# Varying an antibody against a putative phage repressor

The surface this antibody covers combines stretches of beta strand, a short helix and the loops around them, with tryptophans lying among charged and polar side chains. It belongs to a putative phage repressor from Nonomuraea. The binder is an antibody Fv with a heavy chain (HC) and a light chain (LC).

Target sequence: MTMRVRVEGDSMRPALVPGDWLLVRRGATVHPGDLVVARLPDDPDRLIVKRAQWHGADGWWLESDNQRASGRRDSWDFGPVQDIVGRVVLRYWPLLRRAPGKR

Starting design: VH: QVQLVESGGGVVRPGRSLRLSCAASGFTFSSYSMNWVRQAPGKGLEWVAYINSRGNIIYYRDSVKGRFTISRDDSKNTLYLQMNSLRTEDTAVYYCARTPYFVFDSSGNRKTGSVWGLGTTVTVSS VL: DIVMTQSPLSLSVTPGEPASISCRSSQSLQQSPDHNLLDWYLQKPGHSPQLLIYLGSNRASGVPDRFSGSGSGTEYTLKISRVEAEDVGVYYCMQTLKAPLTFGQGTKLEIK

Structure prediction before any mutation:
Amino acid sequence: MTMRVRVEGDSMRPALVPGDWLLVRRGATVHPGDLVVARLPDDPDRLIVKRAQWHGADGWWLESDNQRASGRRDSWDFGPVQDIVGRVVLRYWPLLRRAPGKR
Amino acid sequence: QVQLVESGGGVVRPGRSLRLSCAASGFTFSSYSMNWVRQAPGKGLEWVAYINSRGNIIYYRDSVKGRFTISRDDSKNTLYLQMNSLRTEDTAVYYCARTPYFVFDSSGNRKTGSVWGLGTTVTVSS
Amino acid sequence: DIVMTQSPLSLSVTPGEPASISCRSSQSLQQSPDHNLLDWYLQKPGHSPQLLIYLGSNRASGVPDRFSGSGSGTEYTLKISRVEAEDVGVYYCMQTLKAPLTFGQGTKLEIK
């Protein structure tokens, strides 16, 4: 099952910018370097987009691509995350920008 | 100062229960996953149990499943291990340990380290 | 369970000389070129364990630069370039990839 997510904030620049629309595959297998959607641990109704770095016994270590943006709303702030909502498979809007990278 | 202090160890006969506590200070306890690790006399380290920061994901080593219960009370900054049906092979020093080991210091710099308590001794003998 | 195997299980080193401790895992701990889910700990006599190296090769805060970790896949090494008296104790590798977390048997380091 897929879902659509709109990027807010600057934490994932340059790969993603505010206003980008993403197609997200829910429950997809995640690999290191993937862009993922997760729930903010202290506000689970809020979704965040981060880059998955490694998966250990405690879950995924997630990082913002832009460490200068808006502070520590990644694993440096809240630790590893056990549940990933889905993997970003496509930035489908706007059509004229480069697709998000996979790392 | 970041600190973990275990208590509740003692000497008990097989089949009895003990409850271990781990008091945390100097950091935001509710933000961290926690572990219990034990060390039998003269032996190496052995992981026992894990609880995540929300308290909704819990793992145990197979030999303690069904007998031990890990829990946390974030309002008291305290981690617990309820140990039921104790066996002689449970004899060990029990440590609590904080995960993740990445934190920021008071100046905002990224810092790595482990935080382990001093341990509490559990002896199970007939 | 992931089995962690250390060698040697003990070593005796003259102060100022190098030391090397190996750790082998029963399956790969490597997630990416830079991320190997293996930590090294030192337990000094009478103390709780302290982290030396995380993610295979990164020194923890406050750890002297004479300590270094290397390796990938299933083979990992802790090196001490010049052993000092304060380095005595038992060294453990630990995998953090999967529960249950597992440690090597420990390597006791002594001064000659």

All structures and outcomes here are computed, and it would take experiments to confirm them. Residues are numbered sequentially along each chain, not by an antibody scheme.

In the starting model, the LC loops gather around target Trp54, His55 and Ala57. HC CDR-H3 reaches target Trp54, Trp61 and Trp76, while CDR-H2 meets target Asp58 and Gln82. Each step compares one mutation with the baseline, the best design so far.

## Step 1: What does HC Tyr101Arg do?

HC Tyr101, in CDR-H3, has no consistent contact with the target. Arginine replaces its ring with a long, positively charged side chain.

Prediction: The variant scores below the baseline and is set aside. The model cannot place it reliably on the target, so contacts offer no explanation.

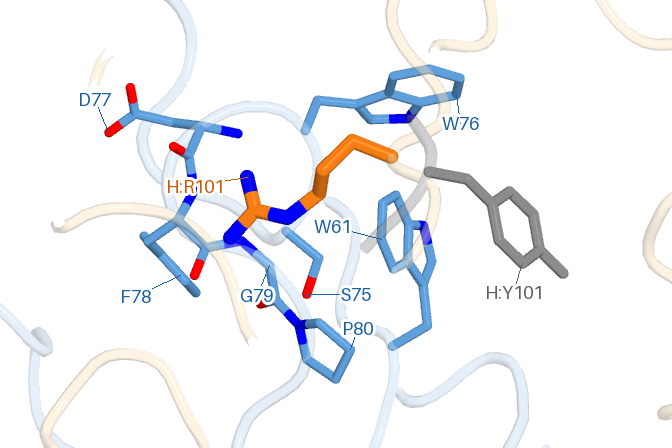
HC Tyr101Arg overlaid on the baseline pose near target Trp76, Asp77 and Phe78, with the old side chain gray, the new one orange and target residues blue. These views use one predicted model apiece and draw its polar contacts as dashes; the discussion ignores those that don't recur across predictions.

## Step 2: How does LC Leu55Phe fare?

LC Leu55, in CDR-L2, rests against target Trp54. Phenylalanine is also hydrophobic, but larger and flat.

Prediction: Binding is less likely, by the model, and leucine stays. No dependable pose emerges. The ring may fit poorly beside Trp54, where other binder side chains already cluster.

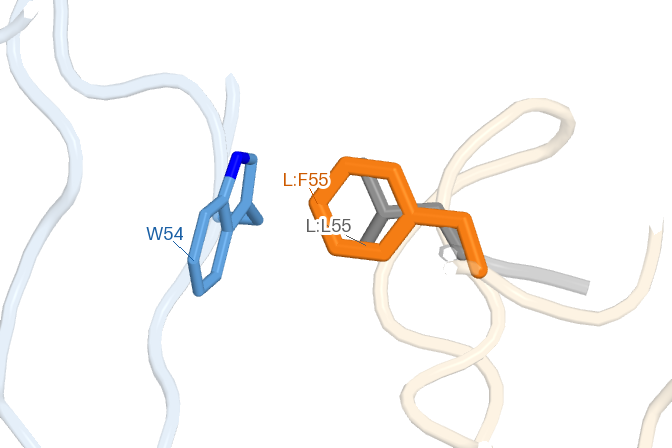
LC Leu55Phe beside target Trp54.

## Step 3: What follows from LC Leu101Asn?

LC Leu101, in CDR-L3, only grazes target Ala57. Asparagine is similar in size but polar.

Prediction: The score is about level, so the baseline stands. Asparagine grazes Ala57 too. Elsewhere, HC Ser31 and Tyr32 gain contacts along target Phe78 to Pro80, while CDR-H2 loses some packing against target Asp58 and Gln82. These changes may cancel out.

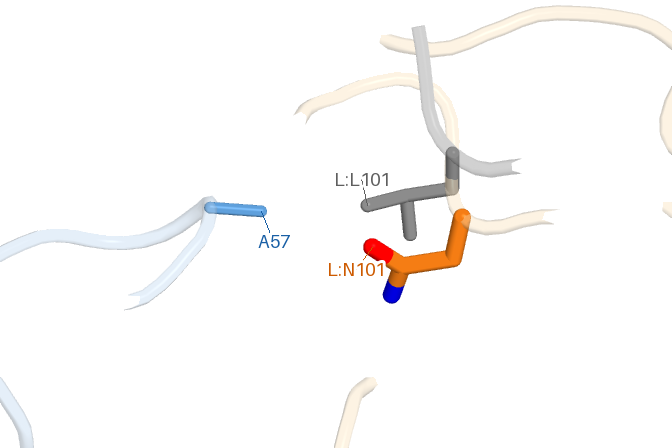
LC Leu101Asn near target Ala57.

## Step 4: What is the effect of HC Arg54Pro?

HC Arg54 sits in CDR-H2 without a stable partner on the target. Proline removes its charge and restricts the backbone.

Prediction: This variant scores far below the baseline and is dropped. Its placement is uncertain, but proline might distort the loop that faces target Gln82.

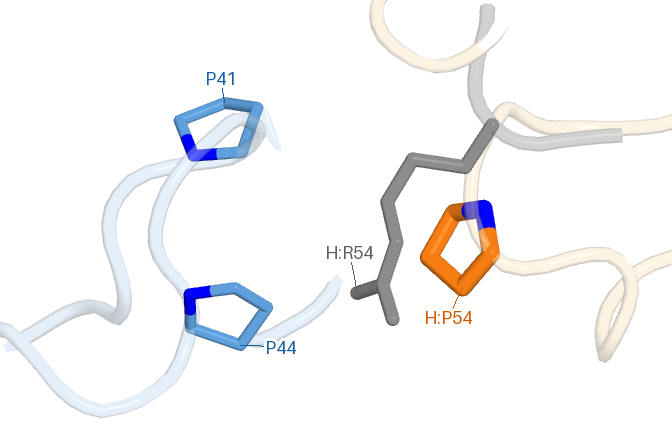
HC Arg54Pro with target Pro41 and Pro44.

## Step 5: How does HC Arg110Tyr compare?

HC Arg110, in CDR-H3, hydrogen-bonds to target Gln67 and lies against target Trp76. Tyrosine offers a neutral ring tipped with a hydroxyl.

Prediction: By the model, the variant is far less likely to bind, and arginine is kept. No convincing complex forms. Tyrosine may be unable to reproduce arginine's flexible reach and charged tip.

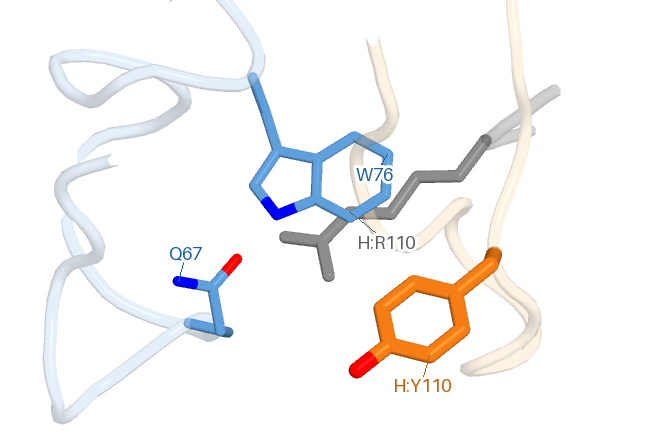
HC Arg110Tyr overlaid on the baseline pose, with target Gln67 and Trp76.

## Step 6: What changes with HC Thr112Leu?

HC Thr112, also in CDR-H3, makes no lasting target contact. Leucine is longer and more hydrophobic.

Prediction: The two designs roughly tie, and threonine stays. Leucine reaches target Trp61 and Trp76, but the pose shifts. HC Tyr32 engages target Asp77 and Phe78, other CDR-H3 residues lose contacts with target Asp58, Trp61 and Arg72, and HC Arg54 nears the like-charged target Arg39. The rearrangement seems to offset the added packing.

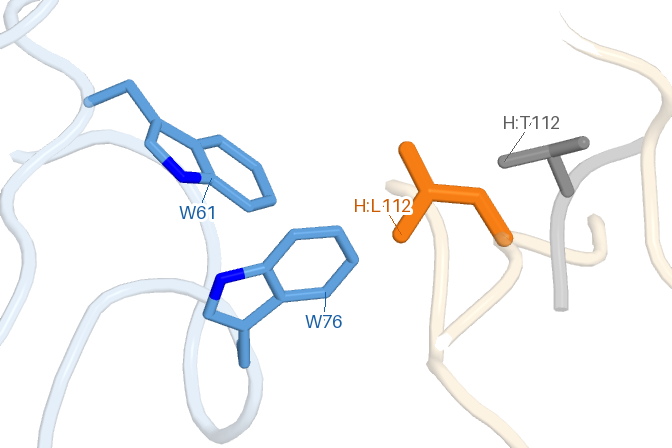
HC Thr112Leu with target Trp61 and Trp76.

## Step 7: Where does HC Phe104Ile land?

HC Phe104, in CDR-H3, leans on target Arg72 and Trp76. Isoleucine trades the ring for a smaller, branched hydrocarbon.

Prediction: It scores about the same, leaving the baseline in place. Isoleucine keeps the Trp76 contact but not the one with Arg72, and HC Thr99 loses its hydrogen bond to target Asp58. An aromatic ring appears optional here.

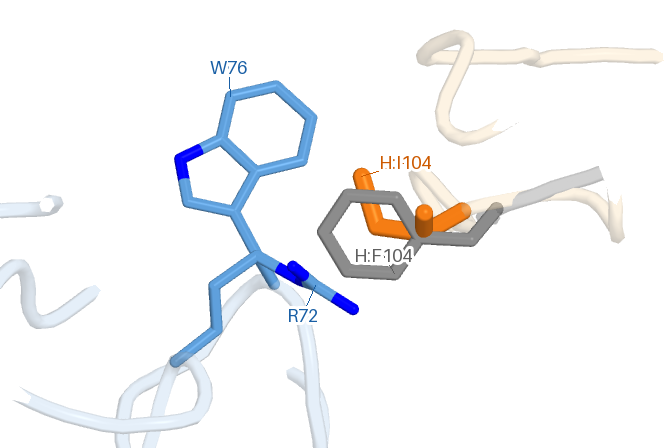
HC Phe104Ile beside target Arg72 and Trp76.

## Step 8: What does HC Asn52Gly do?

HC Asn52, in CDR-H2, just brushes target Gln82. Glycine removes the side chain altogether.

Prediction: The score falls far below the baseline, so asparagine remains. The model settles on no clear pose. So faint a contact hardly explains the drop; glycine may instead loosen the loop.

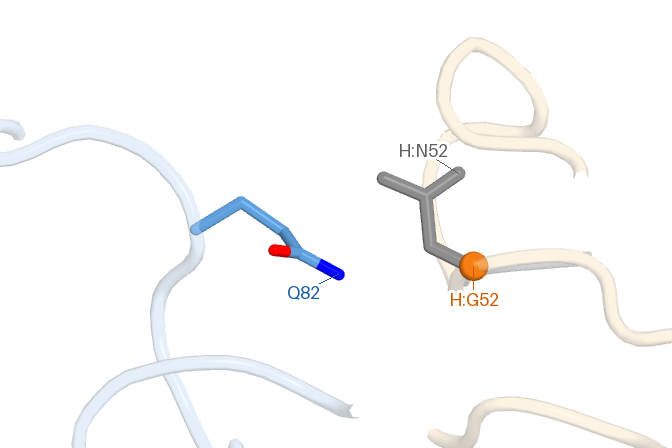
HC Asn52Gly overlaid on the baseline pose near target Gln82.

## Step 9: How does HC Arg110Leu fare?

Leucine puts a purely hydrophobic side chain where HC Arg110 meets target Gln67 and Trp76.

Prediction: Modelled binding becomes much less likely, and the mutation is discarded. There is no trustworthy pose to inspect, though leucine's lack of charge and hydrogen-bonding groups is a plausible cause.

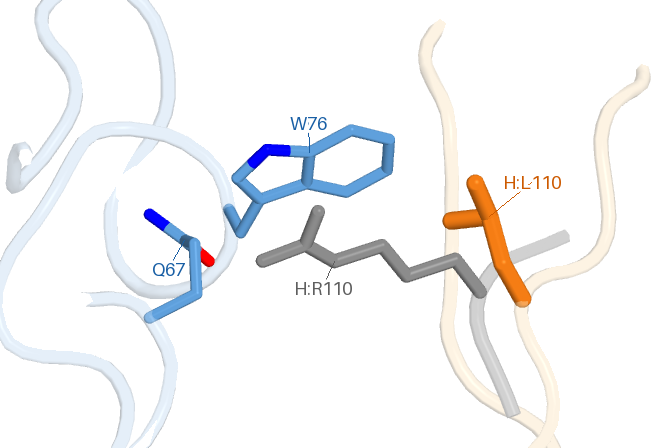
HC Arg110Leu overlaid on the baseline pose beside target Gln67 and Trp76.

## Step 10: What about HC Arg110Trp?

Tryptophan brings a broad ring and a hydrogen-bond donor to the spot where HC Arg110 touches target Gln67 and Trp76.

Prediction: The variant scores far below the baseline, which is unchanged. Its position on the target is unresolved. Bulk and a donor group apparently do not substitute for arginine.

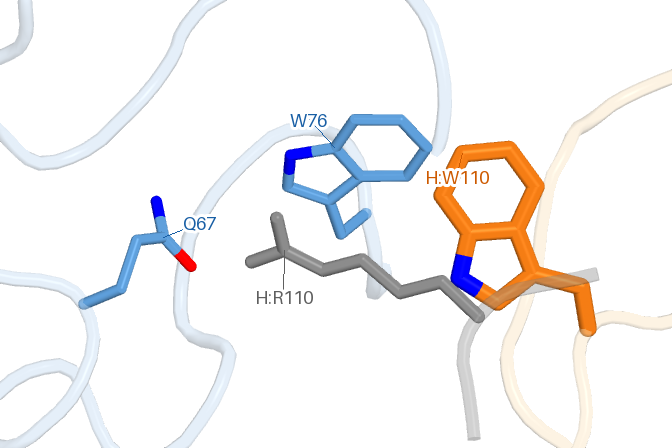
HC Arg110Trp with target Gln67 and Trp76.

## Step 11: What is the effect of LC Ala99Phe?

LC Ala99, in CDR-L3, makes only glancing contact with target Ala57. Phenylalanine extends its methyl group with a ring.

Prediction: This design scores above the baseline and replaces it. The ring lies against target Ala57 and Asp58, probably covering loop surface that alanine cannot reach. HC Asn52 also gains a hydrogen bond to target Gln82, while HC Thr99 loses its bond to target Asp58 and LC Gln31 slips off target Trp54.

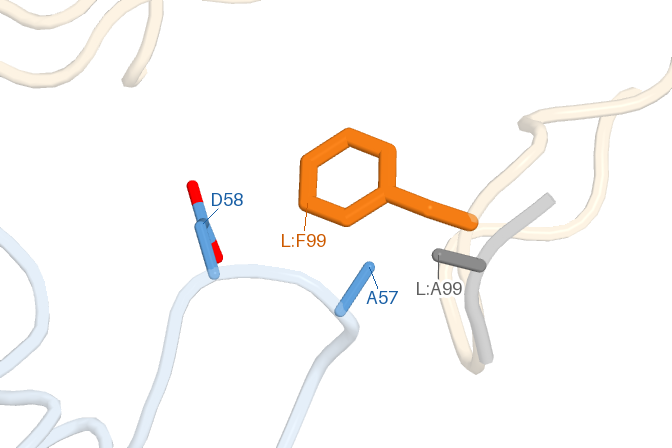
LC Ala99Phe beside target Ala57 and Asp58.

## Step 12: How does HC Arg110Asn compare?

In the new baseline, HC Arg110 still contacts target Gln67 and Trp76, and it sits near the positive charge of target Arg72. Asparagine is short, polar and neutral.

Prediction: The variant is less likely to bind, by the model, and is not kept. Asparagine has no persistent target contact, although HC Phe102 and LC Gln31 gain packing against target Trp54. Lost reach seems to outweigh any relief from charge repulsion.

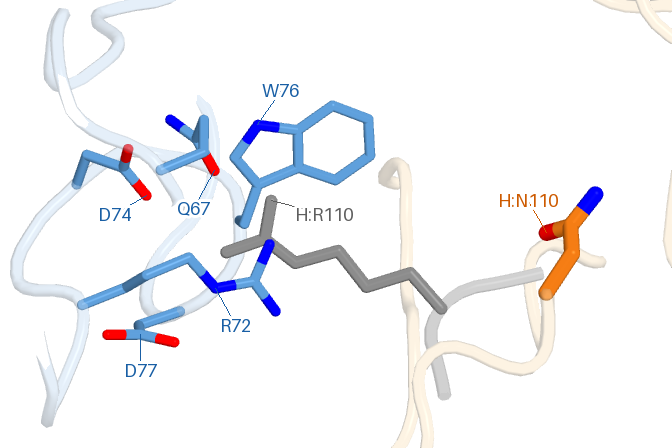
HC Arg110Asn with target Gln67, Arg72 and Trp76.

## Step 13: What changes with LC Phe99Thr?

LC Phe99 covers target Ala57 and Asp58. Threonine is smaller and carries a hydroxyl.

Prediction: Threonine scores below the baseline, so phenylalanine carries forward. Like alanine, threonine scarcely reaches Ala57, which suggests that a large side chain matters here. New hydrogen bonds from HC Ser33 and Tyr50 to target Asp58 apparently do not compensate.

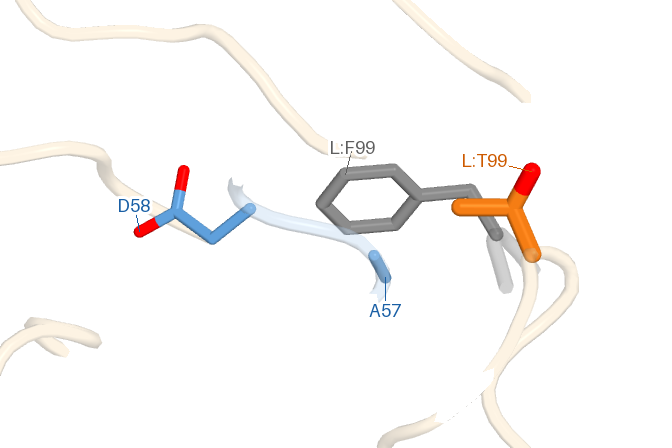
LC Phe99Thr near target Ala57 and Asp58.

## Step 14: Where does HC Arg110Phe land?

HC Arg110 bonds to target Gln67 and rests on target Trp76, close to target Arg72. Phenylalanine supplies an uncharged, nonpolar ring.

Prediction: The model finds binding less likely, and arginine stays. The ring keeps the Trp76 contact and LC Gln31 regains target Trp54, but the Gln67 bond is gone. Packing seems to be only part of what arginine provides.

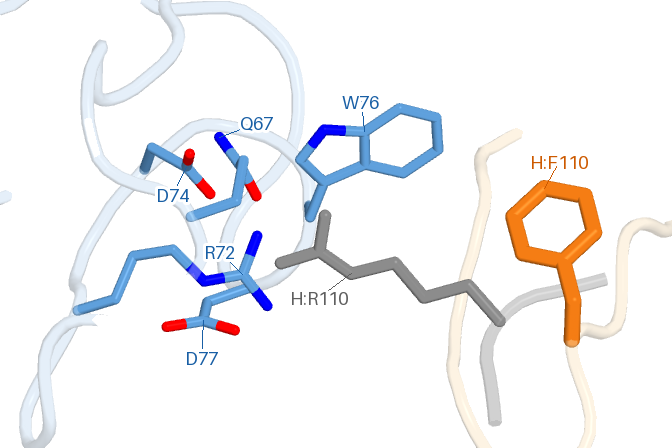
HC Arg110Phe beside target Gln67, Arg72 and Trp76.

## Step 15: What does HC Tyr101Arg do alongside LC Phe99?

HC Tyr101 still has no regular partner on the target. The mutation from step 1 is now made on the baseline carrying LC Phe99.

Prediction: The variant scores above the baseline and takes its place. Arginine hydrogen-bonds to the backbone of target Asp77 and Phe78 and lies along Phe78 and Gly79. This is the end of a short helix, where exposed carbonyls plausibly welcome a positive donor. HC Ser33 and Tyr50 also bond to target Asp58, and LC Gln31 returns to target Trp54.

The same mutation scores lower on the starting design, so its effect depends on LC position 99. The contacts do not show why.

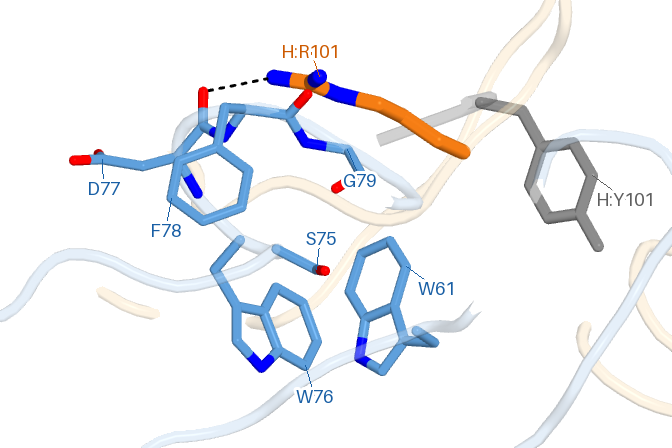
HC Tyr101Arg with target Trp76, Asp77, Phe78 and Gly79.

## What does this target want from a binder?

The best design carries LC Ala99Phe and HC Tyr101Arg. It scores far above the start, and the model is moderately confident in its interface.

Final design: VH: QVQLVESGGGVVRPGRSLRLSCAASGFTFSSYSMNWVRQAPGKGLEWVAYINSRGNIIYYRDSVKGRFTISRDDSKNTLYLQMNSLRTEDTAVYYCARTPRFVFDSSGNRKTGSVWGLGTTVTVSS VL: DIVMTQSPLSLSVTPGEPASISCRSSQSLQQSPDHNLLDWYLQKPGHSPQLLIYLGSNRASGVPDRFSGSGSGTEYTLKISRVEAEDVGVYYCMQTLKFPLTFGQGTKLEIK

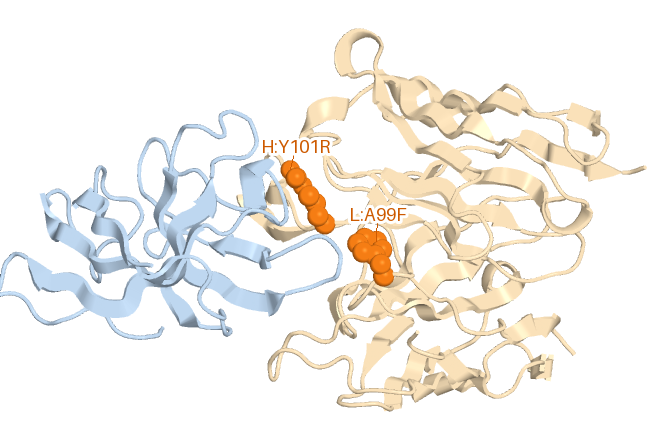
The whole final complex, with the target pale blue, the binder pale orange and the side chains changed by LC Ala99Phe and HC Tyr101Arg as orange spheres.

The predictions favor covering the target's tryptophans. HC Phe102 spans target Trp54, Trp61 and Trp76, while LC Gln31, His35, Leu37 and Leu55 surround Trp54. Beside Trp76, HC position 104 accepts phenylalanine or isoleucine. HC position 110 prefers arginine to every replacement tried, although its bond to target Gln67 is absent from the final model and may not be the whole reason.

At the target's Ala57 and Asp58 loop, the favored design pairs backbone hydrogen bonds from LC Thr96 and Leu97 with a large hydrophobic ring at LC position 99. Polar HC Ser33, Tyr50 and Asn52 serve target Asp58 and Gln82. With LC Phe99 present, arginine is preferred at HC position 101, where it meets the end of the target's helix.

The predictions argue against proline at HC 54, glycine at HC 52, phenylalanine at LC 55 and small side chains at LC 99. The two CDR-H2 cases also suggest a wider caution: a residue that makes little contact with the target is not necessarily free to change.